Client: What chemical problem does this site on the DUF2383 domain-containing protein from Hyphomonadaceae pose?

Consultant: It mixes hydrophobic and charged side chains across helices and loops. A binder has to cover greasy surface without stranding polar groups away from water.

Client: The target sequence is: MRLHIYALTAIAAPLALGACANAGLTNSEKAMASESTAEAPYLKTEVNELNKLTSIYIDAAALYKQAADIPDKNNGIKEMLLELHDYRNGEREVIQDRVIALGGDPATMGEALGTGHRTFTALRTAVDNDSEVAIEEVLRGEEYIRDELAKTAKTDLTPESAALIKKLQVSVNAEIKKLEAKDKAI

The starting design, an 89-residue minibinder, is: MSEAERKKEEKLREKAKIFFEENPEADEEFFQIVKQAKKEAGGLSDEEFKKYALEVLKEVVGFLAAFLGLPLFEAMTEYILARVKEEEQ

Folding the sequences together gives this model.
């Protein structure tokens, strides 16, 4: 049996304004408004996919910095974790810029949209209190991103978004290999 | 299951208990999510519903669930399931 949690990700497109009061609208103006409205649900789907990634990258950047800053957990790899934090934070900005280019509103918060902000903050604090070493947590984080990128890559994307996803996949796969090698060395 | 594994599970259950005792808003939010999932998923055995609730909570929490790790997140789910069962009594 499969879970069907429907995030209502579709924002109802406003009805194309064929209001009778605007008798001056030309067929070209109606076609432009209708064409824009007809494309809005398609772009909103891609925007929603990219915003899901944005929220994931916000969380990853924050948690990787948190892991780097806890001496008992970072086990001497603080600089490696801060570098990864910088990568995910910079990539988050690029994803947000792509959302803007598609005409969407970029996400500015992590996946706490599924839970309250205080619940999400409490869960981040639980990471601090876990005795697990940071490299294993961060590796699981990178594996999650890899899997989410693979799902996004299978959706209908504009060519620019598809190219962005491929670049992100290269980055995460490279970092997984680095983390796996470092984990074995420690 | 080895002795070491059983002790690790007991520690994880204690961590989950402490987490929700210290964070009543998180307790309430997870509780409501699992209650809603139970209303929607009628006809599941207890074991089937545990797996379902775990997947629901993982989807809602997202990246942070992976970062925390499955064993701790399972213990958190089990804590909440016990709370849901208590309310039904």

How do they meet?

Consultant: All structures and outcomes here are computed, not measured. On binder helix 4, F63 sits among target I56, D59, A60, L63, Y64, G141, Y144 and I145, with L64, A66 and F67 binding alongside. Binder helices 1 and 2 lie against the target stretch from T115 to D130.

Client: What does the first step, F63->R/A66->G on helix 4, do?

Consultant: It is predicted to be severely damaging. No reliable pose emerges, so new contacts cannot be read. Arginine brings charge to a largely hydrophobic pocket, while glycine removes the methyl against target Y144 and may loosen the helix. Either could be responsible.

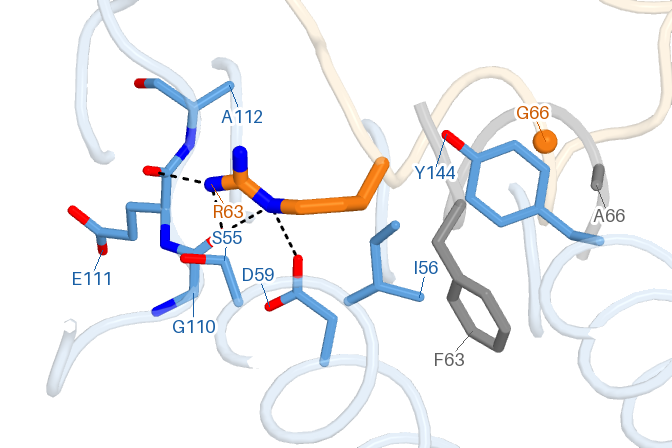
F63->R/A66->G near target I56, D59 and Y144, with old side chains gray, new ones orange and target residues blue. These views use one predicted model apiece and draw its polar contacts as dashes; a bond that most other predictions lack is treated as absent in the text.

Client: And F30->Y/L64->Y, on helices 2 and 4?

Consultant: Expect a weaker binder than the start. Both residues originally touch target L123, and neither tyrosine does. Y30 hydrogen-bonds to target T119, while Y64 keeps target L63 and F120 and reaches toward D59 and E111. The binder shifts and its K15 loses a salt bridge to target D130, so the larger, more polar side chains may fit less well.

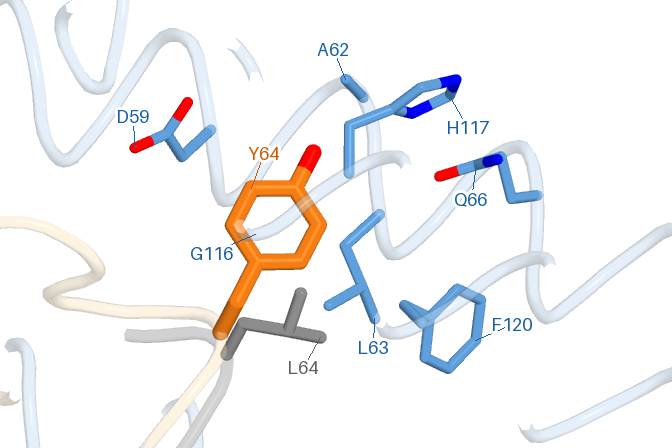
L64->Y beside target D59, L63, H117 and F120.

Client: How about V56->I/V60->W on helix 3?

Consultant: The pair is predicted to be tolerated, with no clear change, so the start remains the current lead. Position 56 stays off the target. Tryptophan extends valine's contact with target G114 to T115 and T119 and hydrogen-bonds to the G114 backbone, without evident benefit.

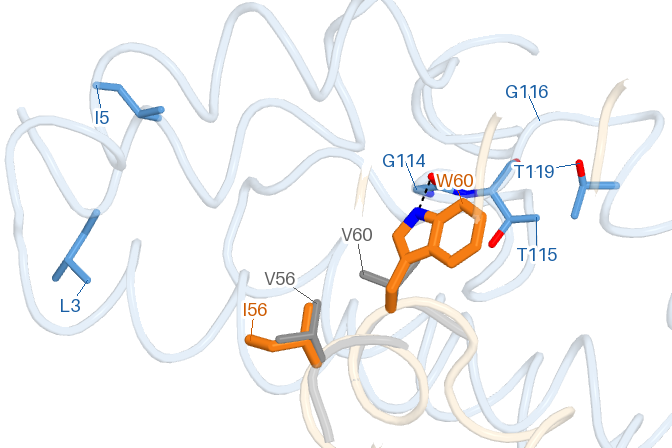
V56->I/V60->W with target G114, T115 and T119.

Client: What about I33->S/L44->I, in helix 2 and the following loop?

Consultant: This step is predicted to be advantageous, and both substitutions carry forward into the current lead. I33 only grazes target G114, and neither new residue holds a contact. The binder resettles, with the backbones of G62 and L68 hydrogen-bonding to target E111 and R140, while some packing by F19, N23 and A26 disappears. The benefit seems indirect and cannot be assigned to either substitution.

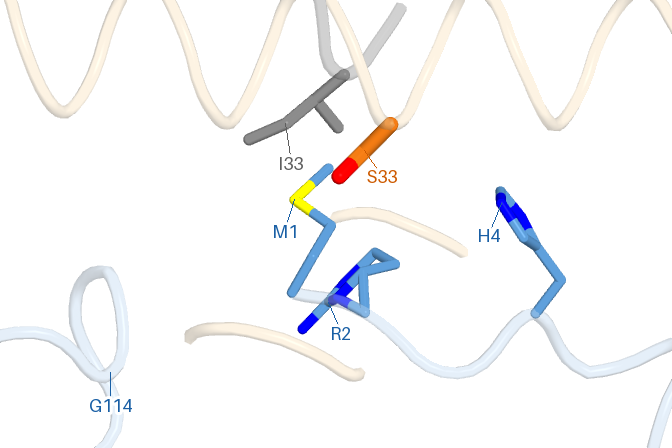
I33->S with target M1, R2, H4 and G114.

Client: What follows from V56->A/F63->Y?

Consultant: The variant is expected to bind more weakly than the current lead. Tyrosine keeps phenylalanine's pocket contacts and adds a hydrogen bond to target Y64, which may not repay the cost of burying a hydroxyl. Alternatively, alanine at 56, still away from the target, may support the binder's fold less well.

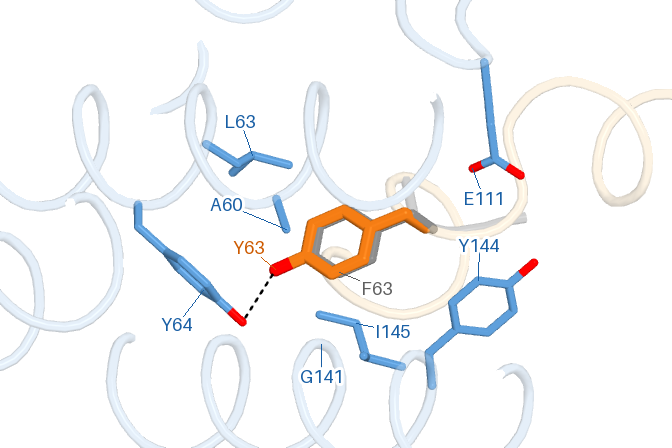
F63->Y among target L63, Y64, G141, Y144 and I145.

Client: And F63->W/L64->W, side by side on helix 4?

Consultant: A far weaker binder is expected, with no dependable pose. In the current lead, F63 occupies the pocket and L64 rests on target F120. Tryptophan is hydrophobic too, but adjacent indole rings probably need more room than this surface offers.

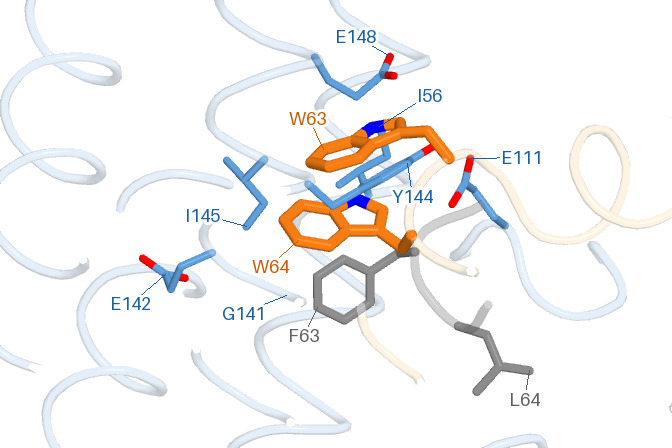
F63->W/L64->W laid onto the earlier design's pose, near target I56, G141, Y144 and I145.

Client: How does K15->Q/F63->D fare?

Consultant: It is predicted to be very damaging, and again the binder finds no convincing placement. K15, on helix 1, only brushes target T125, A126 and D128 in the current lead. That makes aspartate the likelier cause, since it leaves the pocket underfilled and brings negative charge near target D59.

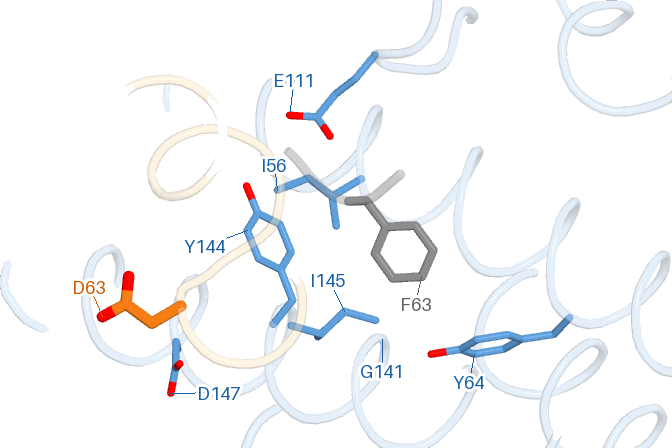
F63->D laid onto the earlier design's pose, near target I56, Y64, Y144 and I145.

Client: What happens with E40->Q/Y52->L, on helices 2 and 3?

Consultant: The prediction is a much weaker binder. Neither position holds the target before or after, yet the pose moves and binder L68 loses its backbone hydrogen bond to target R140. The contacts do not account for so large a drop; disturbed packing within the binder is one possibility.

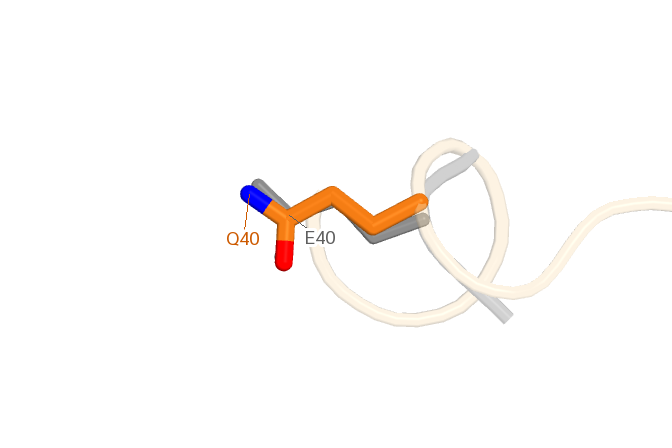
E40->Q with the old binder laid onto the new pose and no target residue close enough to draw.

Client: And E29->K/L68->N, on helices 2 and 4?

Consultant: Together they are predicted to be highly damaging. E29 leaves target L113, and the lysine merely skims T115. Asparagine loses L68's backbone bond to target R140 and makes only glancing contact with V127, E137 and R140. It is a poorer helix former than leucine and may unsettle helix 4, though the charge reversal could also matter.

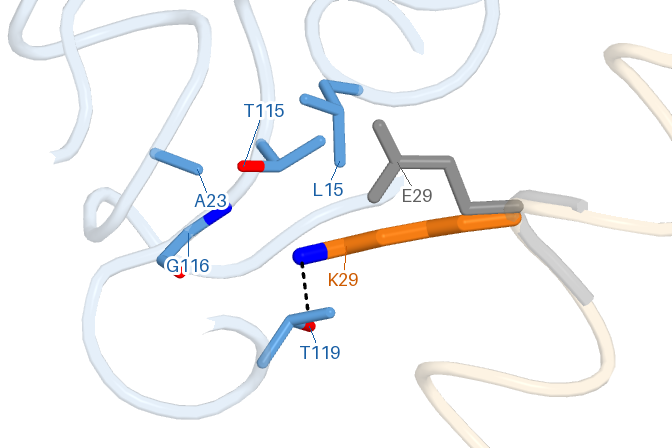
E29->K with the old binder laid onto the new pose, near target T115, G116 and T119.

Client: What about Q32->R/V61->R, in helix 2 and the loop before helix 4?

Consultant: This is expected to be a stronger binder, and it becomes the current lead with both arginines. Position 61 trades packing on target A112 for a salt bridge to D59, at the pocket's edge, while 32 stays out of contact. The pose adjusts, giving up backbone bonds from binder G62 and F63 to target E111 and from L68 to R140. The salt bridge is a plausible source of the gain, but it is not isolated.

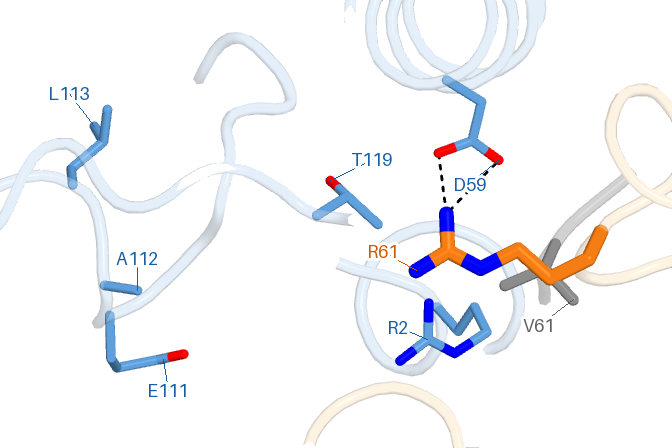
V61->R with target D59, E111 and A112.

Client: How does E22->D/E25->L, on helices 1 and 2, compare?

Consultant: It is predicted to be tolerated, about level with the current lead, and is not kept. The shorter aspartate still touches target A122, and its backbone hydrogen-bonds to T121. Leucine gives position 25 a new contact with target T119, and binder R61 picks up F120. These peripheral additions apparently count for little.

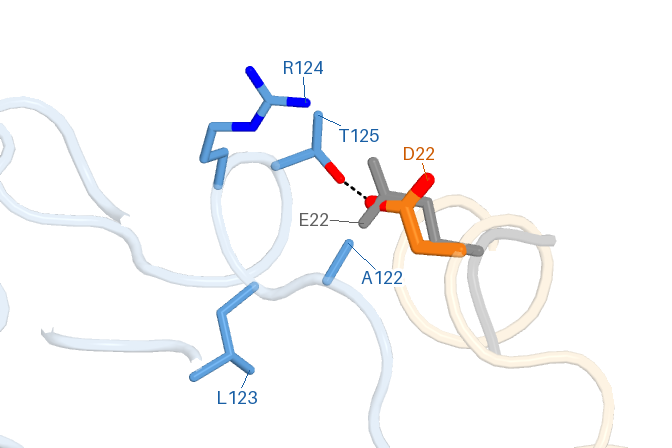
E22->D beside target A122, L123, R124 and T125.

Client: And V60->R/Y79->R, on helices 3 and 5?

Consultant: That should be a weaker binder, by prediction. Neither original residue holds the target in the current lead. Afterward the binder sits differently, with R60 just reaching target T9 and R79 making no lasting contact. Replacing hydrophobic side chains with charges may disturb the binder itself, but the contacts leave the cause open.

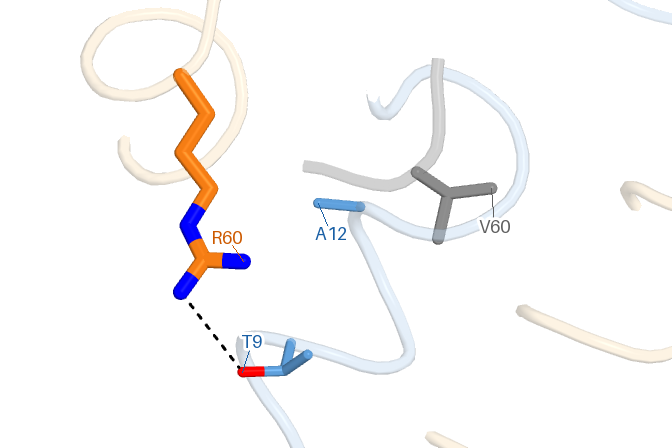
V60->R with the old binder laid onto the new pose, near target T9 and A12.

Client: What does R32->E/A66->I do?

Consultant: Severe damage is predicted. Isoleucine keeps alanine's backbone bond to target R140 and its contact with Y144, and also leans on R140, but the binder adopts another pose. A bulky, branched side chain may not fit where a methyl does. The charge reversal at 32, though out of contact, could contribute.

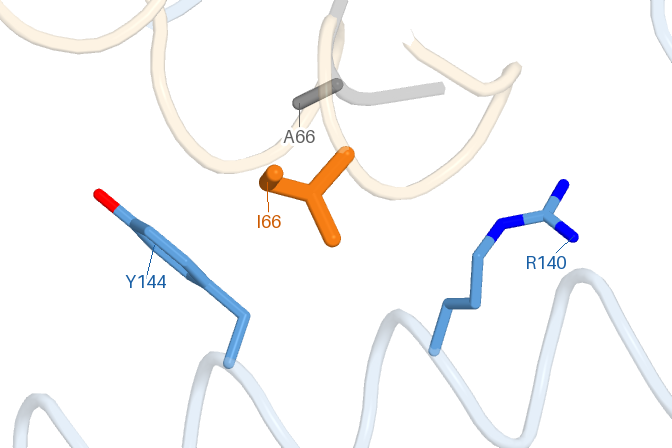
A66->I with the old binder laid onto the new pose, beside target R140 and Y144.

Client: And V60->R/R61->F?

Consultant: Predicted binding is essentially unchanged, so the current lead stays. Phenylalanine gives up the salt bridge to target D59 and lies against E111 and A112, while R60 grazes E111. As the pose shifts, binder F19 meets target L123, and E25 and G62 gain hydrogen bonds to G114 and E111. Other contacts can apparently stand in for the salt bridge.

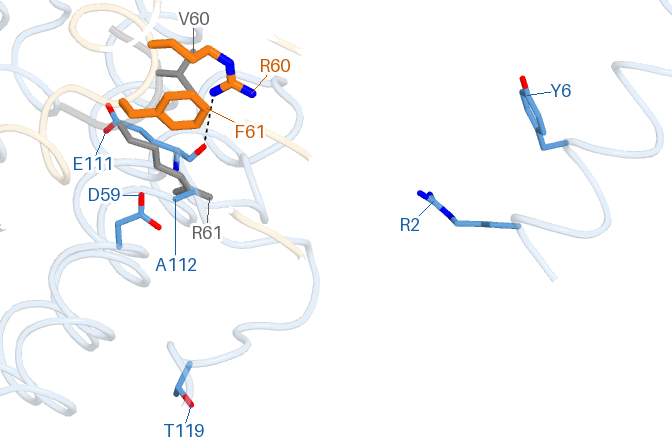
V60->R/R61->F with target D59, E111 and A112.

Client: What about V60->R/E87->D, the latter on helix 5?

Consultant: This step is predicted to be damaging. Neither position grips the target before or after. The binder shifts so that its K15 gains a salt bridge to target D128, while R61 loses D59 and E22 loses A122. Adjacent arginines at 60 and 61 may interfere with each other, which would fit both losses with R60 and the neutral result when 61 is phenylalanine.

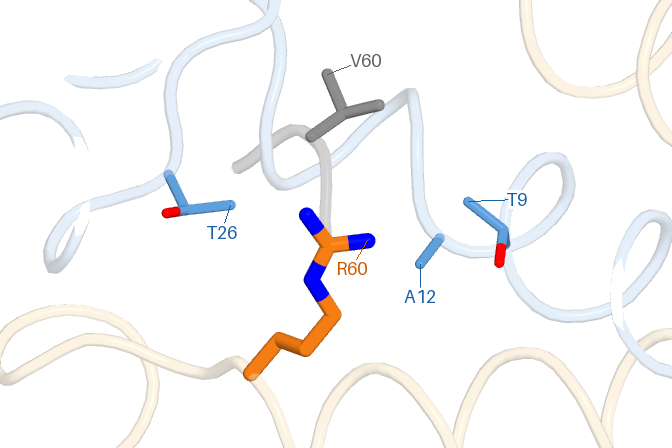
V60->R with the old binder laid onto the new pose, near target T9, A12 and T26.

Client: How about E29->S/V56->P?

Consultant: A much weaker binder is expected. Neither original residue has a firm contact, and of the replacements only serine brushes the target, at A112. The pose moves and binder R61 lets go of target D59. Proline lacks the amide hydrogen a helix needs, so it plausibly distorts helix 3 just ahead of the binding segment.

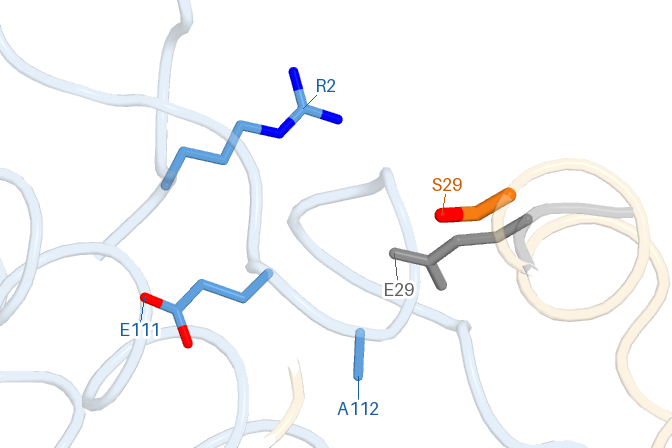
E29->S near target R2, E111 and A112.

Client: And V60->D/A66->Y?

Consultant: They are predicted to be heavily damaging, leaving no trustworthy pose. Tyrosine puts a large ring where alanine fits against target R140 and Y144, so crowding is a reasonable inference. Aspartate also adds charge at 60, where valine has no stable target contact, and the two effects cannot be separated.

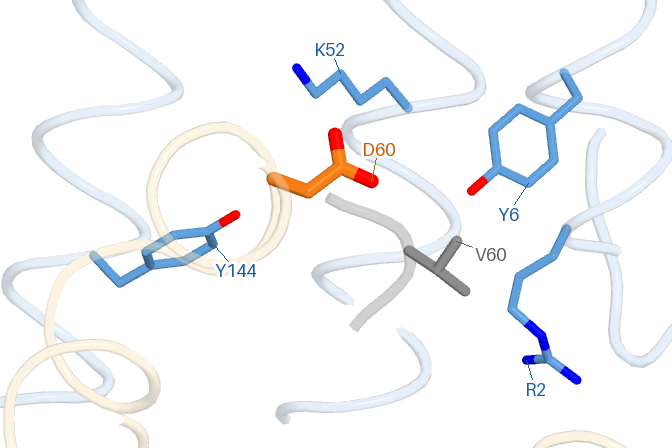
V60->D laid onto the earlier design's pose, with target R2, Y6, K52 and Y144.

Client: What about V60->L/A66->L?

Consultant: Here too a far weaker binder is expected, with no credible pose. Leucine is a mild change at 60, which accepts even tryptophan in an earlier design. Suspicion therefore falls on 66, where leucine favors a helix but is probably too large beside target Y144.

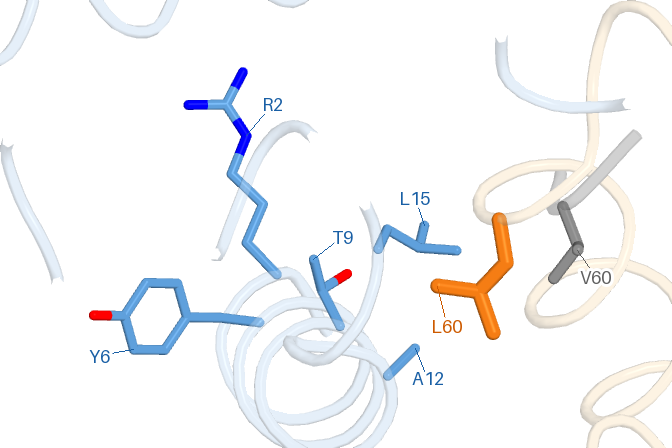
V60->L near target R2, Y6, T9 and A12.

Client: Which design comes out best overall?

Consultant: The one carrying Q32->R/I33->S/L44->I/V61->R, which is predicted to be a far stronger binder than the start and has a confidently modelled interface.

Its sequence is: MSEAERKKEEKLREKAKIFFEENPEADEEFFRSVKQAKKEAGGISDEEFKKYALEVLKEVRGFLAAFLGLPLFEAMTEYILARVKEEEQ

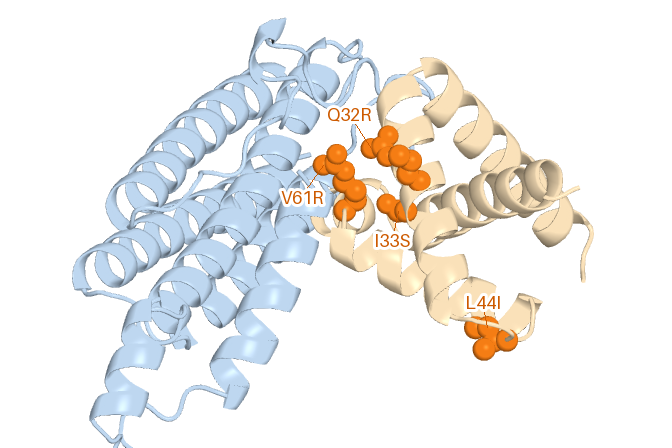
The whole final complex, with the target pale blue, the binder pale orange and side chains that differ from the start as orange spheres.

Client: So what does this target want from a binder?

Consultant: The predictions favor an intact helix 4 at the center. That means phenylalanine at 63 in the pocket lined by target I56, L63, Y64, Y144 and I145, leucine at 64 against target L63 and F120, and alanine at 66 beside Y144. Binder F67, never varied, covers target Y64, E137 and V138, and the backbones of 66 and 67 hydrogen-bond to R140.

At the edge, arginine at 61 pairs with target D59, though phenylalanine is tolerated there alongside R60. Binder helix 1 adds hydrophobic cover, with I18 on target T125 and F19 on F120 and A126, plus a salt bridge from K11 to target D130.

The predictions argue against charge or extra bulk at 63, large rings at 64, departures from alanine at 66, proline in helix 3, and arginines at both 60 and 61. Every substitution comes paired with another, so these preferences are inferences. Extra contacts alone do not bring better predicted binding, and residues away from the target can matter greatly, probably by holding the binding helix in place.